# Shaping a minibinder for a CheW-like domain

The starting design is a helical minibinder of 69 residues, and the modelling cannot say with confidence how it sits on its target, a CheW-like domain-containing protein from unclassified candidate division NC10. Every structure and binding outcome here is computed, not measured.

Target sequence: MQRYLSFVVADLALAIPVDQVFEVAPVPPLTRIPRPARHIEGLATLRGKPLPVMDLRKRLGLVNPVMNRHTRMIVAWPGGRRELLGLIVDSVGEILAVGEAESPARIPASWVDEGLLIGAIEIQGRPVLLPDLVKIAECA

Starting binder: DALRERARSAIEQFLRENPAEASLFGITAAEFDAEHEEYFSEMTERDIRNLAEITERGIALGPDMYADR

Structure prediction before any mutation:
């Protein structure tokens, strides 16, 4: 059994394994830099250290996402890396326990870049997308 | 000016000590050495100050703050 942190981008439910999550926080003030790596919104601090922050919504293909009081930053390790990355999402949900019997699911929206997903699974009767954080973190 | 020199010194040191982190700044150590004046010309004074402070704190704390759980 593995635990996942659920979160939302637009109309999609997504999840990543909890052991890839360092923390969840409101979106902090960002410092813009010249020539940012693709999709990086800016730098924040995490316990004093520089933290690159990406808008995951834009990375997945959403046009002109908005900030509001529910917007959160998930600080994660993109699989197999030691560097932390902040990911802006529309909201953060609950932790899901994924049993051995989960079924594959169809991706319910056409706007999302499926090349950035490992796939989708059905959790508690709902499709939940599993993003590929390694591919998502790749700088073009 | 003094602010740009502060930022240049901090970023140069950080990139020297943490070369794998070059993407944080959008520039390699070698490019920064050659281009730091142009790099800062596109930033506001407040962003330069914030970047210097972020970078200086990162140097002081070292890499072990990310030692995981």
């Amino acid at each position: 059994m593995q635990r996942y942190l659920s979160f939302v981008v637009a109309d999609l439910a997504l999840a990543i394994p909890v052991d890839q999550v360092f923390e969840v926080a409101p979106v902090p003030p960002l410092t813009r830099i010249p020539r940012p790596a693709r999709h990086i919104e800016g730098l924040a601090t995490l316990r004093g250290k520089p933290l690159p922050v990406m808008d995951l919504r834009k990375r997945l293909g959403l046009v002109n996402p908005v900030m509001n009081r529910h917007t959160r930053m998930i600080v994660a390790w993109p699989g197999g890396r030691r560097e932390l990355l902040g990911l802006i999402v529309d909201s953060v949900g609950e932790i899901l326990a994924v049993g051995e019997a989960e079924s594959p699911a169809r991706i319910p929206a056409s706007w999302v870049d499926e090349g950035l997903l490992i796939g989708a699974i059905e959790i508690q009767g709902r499709p939940v997308l599993l993003p590929d954080l390694v591919k998502i973190a790749e700088c073009a | 000016d003094a602010l740009r020199e502060r930022a240049r010194s901090a970023i140069e040191q950080f990139l020297r000590e943490n070369p794998a982190e070059a993407s944080l700044f959008g520039i390699t150590a070698a490019e920064f050495d050659a281009e730091h004046e142009e790099y800062f010309s596109e930033m506001t004074e407040r962003d330069i100050r914030n970047l210097a402070e972020i970078t200086e704190r990162g140097i002081a704390l070292g890499p072990d703050m990310y030692a995981d759980r």

Each step makes one or more substitutions in the template, meaning the best design so far, and is judged against it.

## The binder's helices and loops

Q: Would swapping the template for the G58N variant improve predicted binding?

A: No, it is a setback. Asparagine adds a polar side chain to helix 3, but neither version has a reliable placement, so contacts cannot explain the loss.

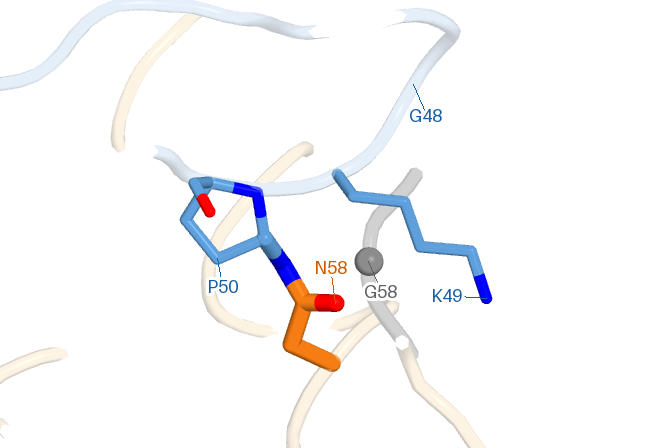
G58N near target Gly48, Lys49 and Pro50, with the old side chain in gray, the new in orange and target residues in blue. Each close-up shows one of several predicted models, with close polar atoms joined by dashes; only those that persist from model to model count as bonds in the text.

Q: Does P63Y/M65Y give better affinity than the template?

A: No, predicted affinity is poorer. Two loop residues become bulky aromatics, the binder remains unsettled, and their effects cannot be separated.

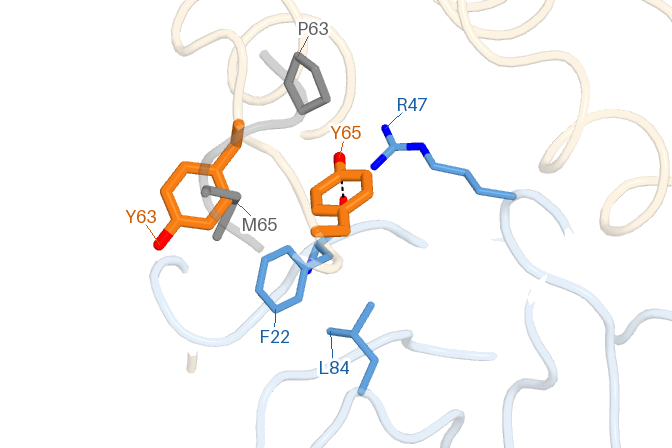
P63Y/M65Y near target Phe22, Arg47 and Leu84, with the old binder laid onto the new pose.

Q: Does E35Y hurt binding?

A: Yes, it hurts modelled binding. Helix 2 trades a negative charge for an aromatic ring, with no trustworthy contacts before or after.

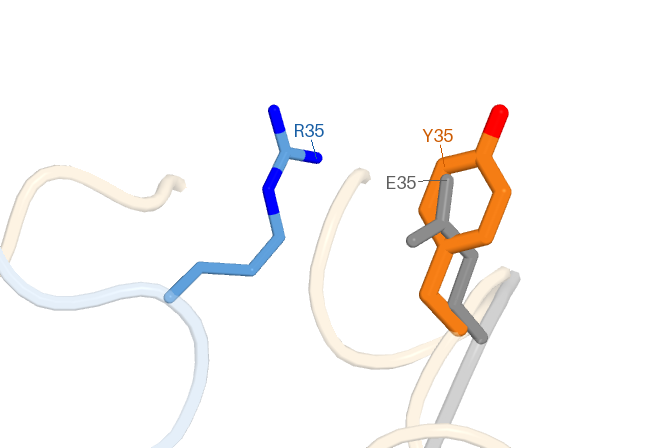
E35Y near target Arg35, with the old binder overlaid on the new pose.

Q: Is E38D/R57I a gain or a loss?

A: A loss, by prediction. An acid on helix 2 shortens and a positive residue on helix 3 turns hydrophobic. Placement stays uncertain, and so does the cause.

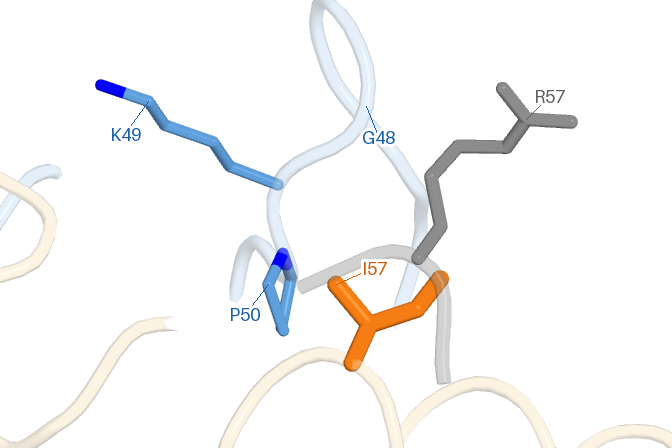
R57I near target Gly48, Lys49 and Pro50.

Q: Does Y39I reduce affinity?

A: No, computed affinity seems steady. Neither the ring nor the branched side chain on helix 2 yields a definite pose, and the template keeps Tyr39.

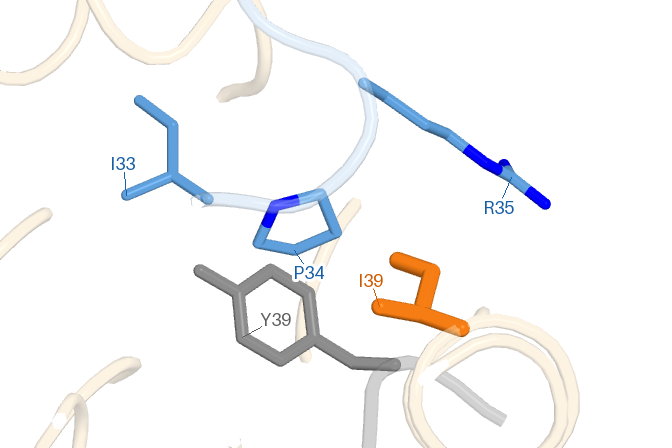
Y39I near target Ile33, Pro34 and Arg35.

Q: Would adopting F25M improve the binder?

A: No, it is a predicted setback. A rigid ring in a loop gives way to flexible methionine, with no dependable interface to explain the result. The starting design is still the template.

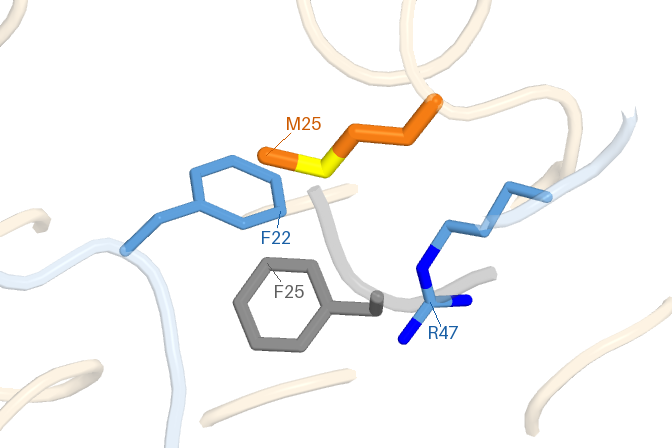
F25M near target Phe22 and Arg47, with the old binder overlaid on the new pose.

## Helix 2 and the loop contacts

Q: Does A29L/D33K give better affinity than the template?

A: Yes, predicted affinity is better, and both substitutions are carried forward. The binder now has a well-defined pose, although neither of these helix 2 residues touches the target consistently. The benefit may be indirect, perhaps through the binder's own packing or charge, and neither substitution can claim it alone.

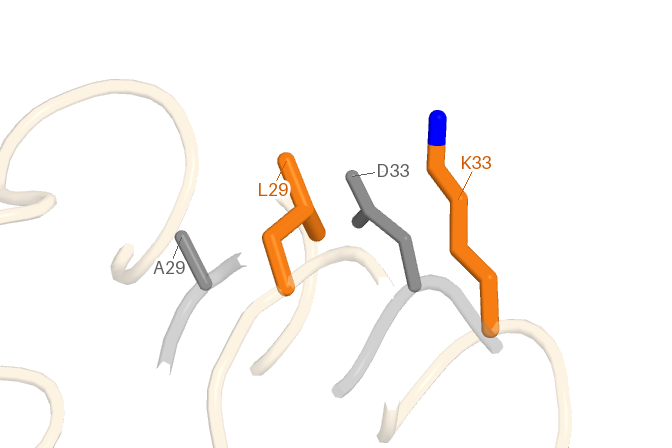
A29L/D33K, with no target residue close enough to draw.

Q: Does L24F/E35I/R69K hurt binding?

A: Yes, modelled binding suffers badly. In the template, the binder's Leu24 rests against target Pro50 and Pro52, its Glu35 forms a salt bridge with target Arg35, and its terminal Arg69 lies against target Trp77 and Arg82. The variant has no reliable placement. Isoleucine cannot make that salt bridge, but the bulkier ring at 24 or the lysine at 69 could also contribute.

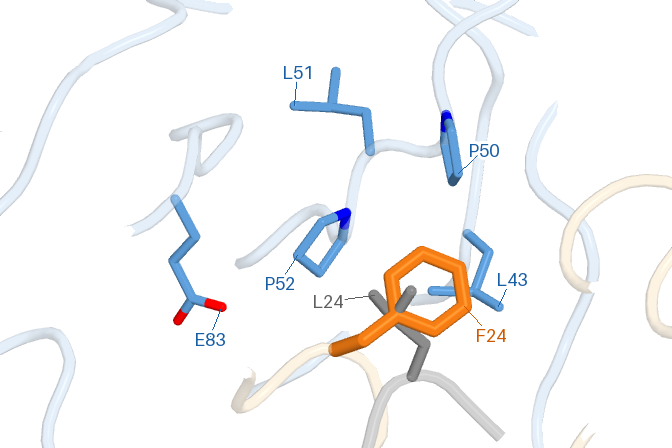
L24F near target Leu43, Pro50, Leu51, Pro52 and Glu83.

Q: Is M65L a gain or a loss?

A: Seemingly neither; the prediction is a wash. In the binder's tail, Met65 touches target Lys49 and Pro50, and its backbone hydrogen-bonds to that lysine. Leucine keeps only the packing against Lys49, suggesting the other contacts are dispensable. Met65 stays.

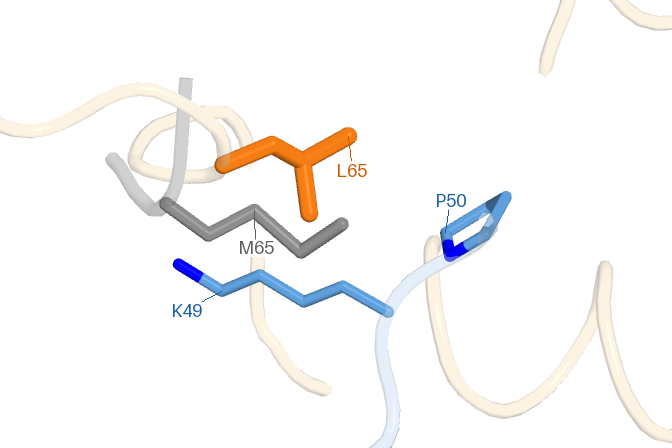
M65L near target Lys49 and Pro50.

Q: Does M65F reduce affinity?

A: Yes, computed affinity falls. Methionine's contacts with target Lys49 and Pro50 give way to an uncertain pose. Since leucine is tolerated and tyrosine is part of an earlier losing pair, this position may suit an aliphatic chain better than a ring.

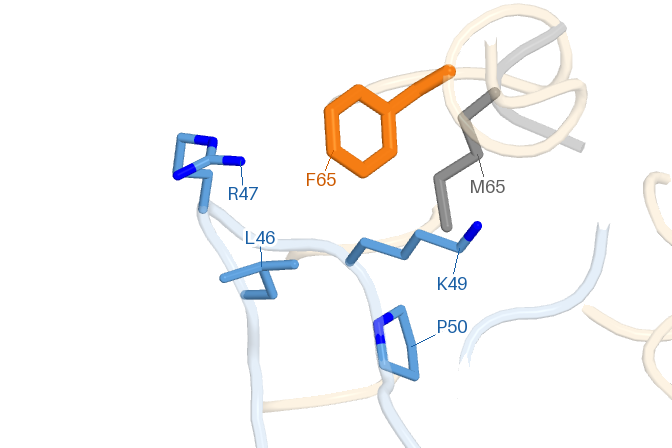
M65F near target Leu46, Arg47, Lys49 and Pro50.

## Along helix 3

Q: Would swapping the template for T55V/G58A/D64R improve binding?

A: Yes, it is a predicted improvement and becomes the template. On helix 3, Gly58 only grazes target Gly48 and Pro50, whereas Ala58 sits against the proline. The binder's positions 55 and 64 make no lasting target contact before or after. Alanine favors helices and offers a methyl group to the nonpolar ring, a plausible explanation that this triple substitution cannot isolate.

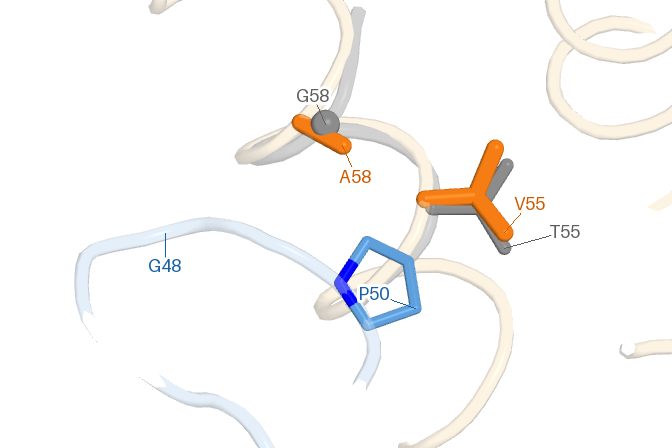
T55V/G58A, shown with target Gly48 and Pro50.

Q: Does N50G give better affinity than the template?

A: Yes, predicted affinity is far better, and Gly50 is kept. The binder's Asn50 leans on target Thr31, which glycine hardly reaches. Elsewhere, binder Asp47 gains packing against target Arg32 and a hydrogen bond to its backbone, and binder Phe25 meets target Leu43, while binder Tyr66 leaves target Pro50. Glycine usually costs helix stability, so removing the side chain may pay by letting helix 3 seat better.

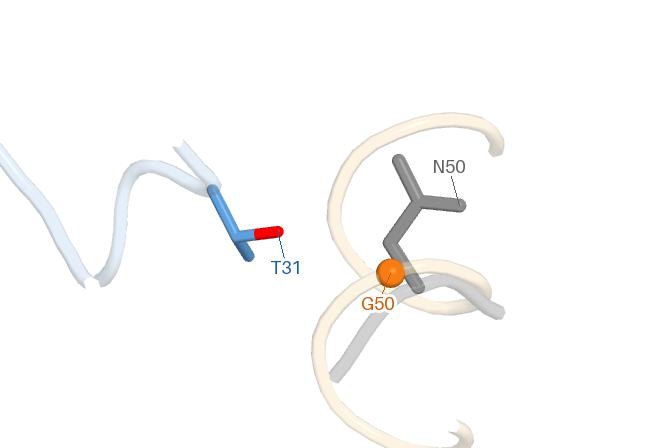
N50G beside target Thr31.

## Around the target's loops

Q: Does Y39H/A58G hurt binding?

A: Yes, modelled binding is far worse. The template's Tyr39 lies against target Pro34, while its Ala58 touches target Pro50 and shares a backbone-to-backbone hydrogen bond with target Gly48. The variant cannot be placed reliably. A smaller, more polar ring and a missing methyl may weaken two separate patches, though their shares are unknown.

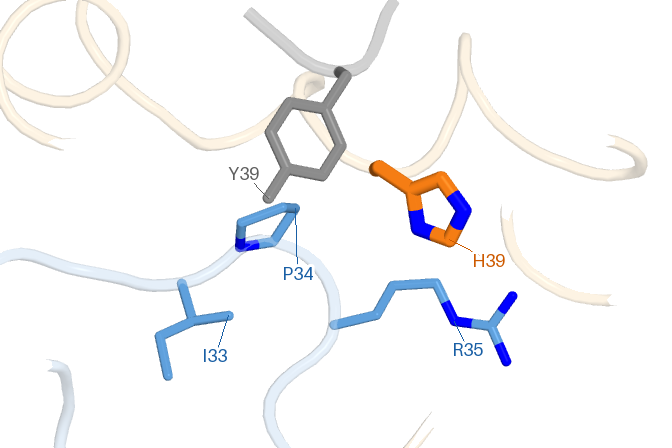
Y39H near target Ile33, Pro34 and Arg35.

Q: Is F14Y/E35D/D68P a gain or a loss?

A: A large predicted loss. Beforehand, binder Phe14 on helix 1 brushes target Pro50, binder Asp68 brushes target Trp77, and binder Glu35 pairs with target Arg35. Afterward the pose moves and none of the three positions holds a contact. Aspartate may be too short for the salt bridge, but the new hydroxyl or the rigid proline could matter too.

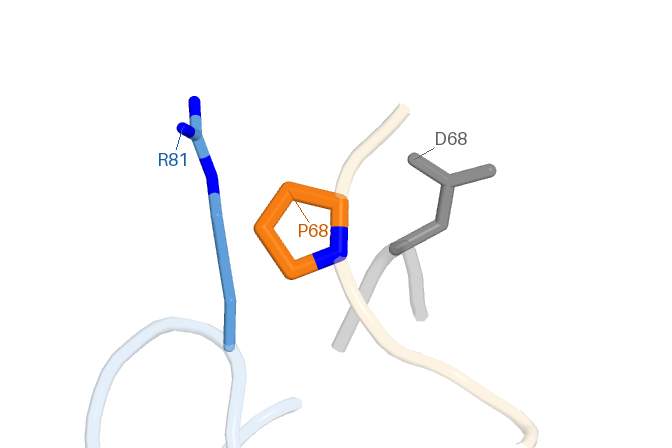
D68P near target Arg81, with the old binder overlaid on the new pose.

Q: Does E42D reduce affinity?

A: Yes, computed affinity drops sharply. Glu42 on helix 2 rests on target Pro34, which aspartate only skims. The charge is unchanged, so glutamate's extra methylene probably supplies useful reach and packing, and it also suits a helix better. New contacts from binder Arg57 to target Gly48 and binder Arg69 to target Trp77 do not compensate.

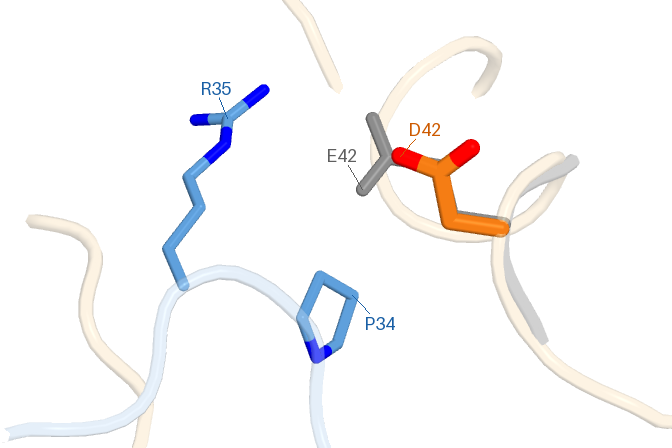
E42D near target Pro34 and Arg35.

Q: Would adopting D68L improve the binder?

A: No, it is predicted to be a lateral change. Binder Asp68 only brushes target Trp77, while leucine settles against target Arg82 and binder Arg69 picks up the tryptophan. The extra packing at the tail brings no clear benefit, so Asp68 stays.

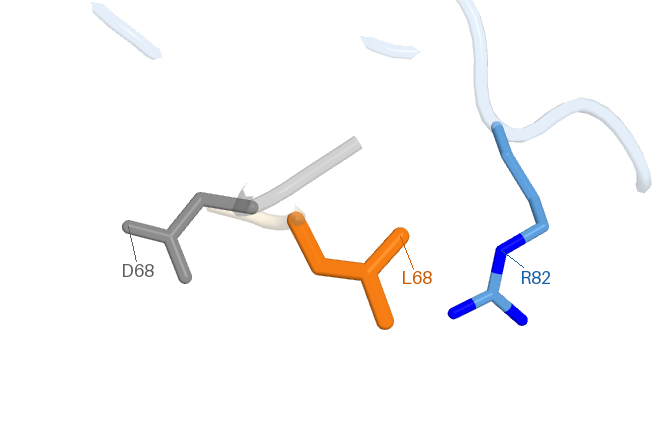
D68L beside target Arg82.

Q: Does G26Y/I27K give better affinity than the template?

A: No, predicted affinity is far poorer. In the binder's loop, Gly26 lightly touches target Ile33 and Arg35, and its neighbor Ile27 grazes the same arginine. Neither replacement keeps a steady contact. As the pose shifts, binder Leu24 trades target Pro50 for Leu85, and binder Leu51 loses target Ile33. Tyrosine may distort the loop, or lysine may be repelled by the arginine.

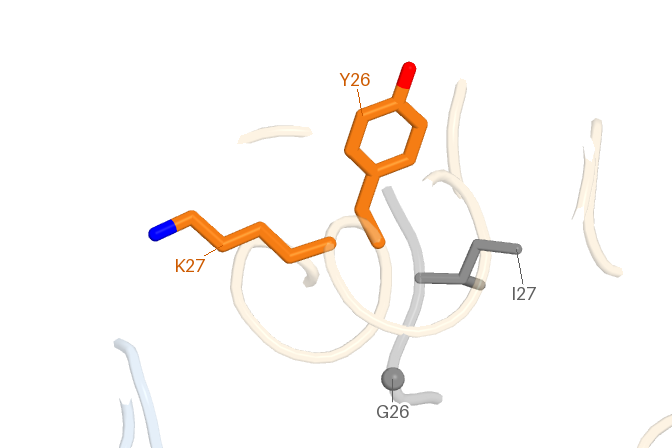
G26Y/I27K, with the old binder overlaid on the new pose and no target residue close enough to draw.

## The whole interface

The best design carries A29L/D33K/N50G/T55V/G58A/D64R. It has a confidently modelled interface and is predicted to bind far better than the start.

Final binder: DALRERARSAIEQFLRENPAEASLFGITLAEFKAEHEEYFSEMTERDIRGLAEIVERAIALGPRMYADR

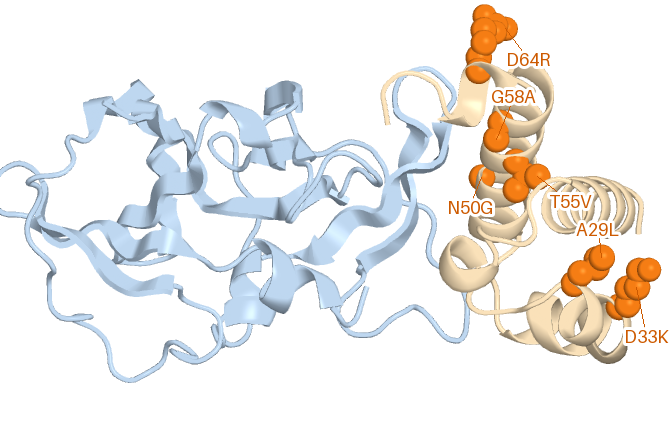
The final complex, with the target in pale blue, the binder in pale orange and side chains that differ from the start as orange spheres.

The predictions favor nonpolar cover for the target's strands. Binder Leu24, Phe25, Ile54 and Ala58 share the patch formed by target Leu43, Ala44, Pro50 and Pro52. Binder Leu61 and Met65 lie against target Lys49, and backbone hydrogen bonds join binder Ala58 to target Gly48 and binder Ala67 to target Lys49. At the edge, binder Arg69 rests on target Arg82.

Along the target's loop from Thr31 to Arg35, they favor acids for the arginines and packing in between. Binder Asp47 and Glu35 form salt bridges with target Arg32 and Arg35, respectively. Binder Tyr39, Glu42 and Met43 gather around target Pro34, and binder Leu51 meets target Ile33.

Within the binder, the clearest predicted preferences come from single substitutions: glycine over asparagine at 50, glutamate over aspartate at 42, and methionine or leucine over phenylalanine at 65. Less directly, the predictions favor keeping Glu35, a small alanine at 58 and the Leu29/Lys33 pair, and avoiding the combination of bulk at 26 and positive charge at 27.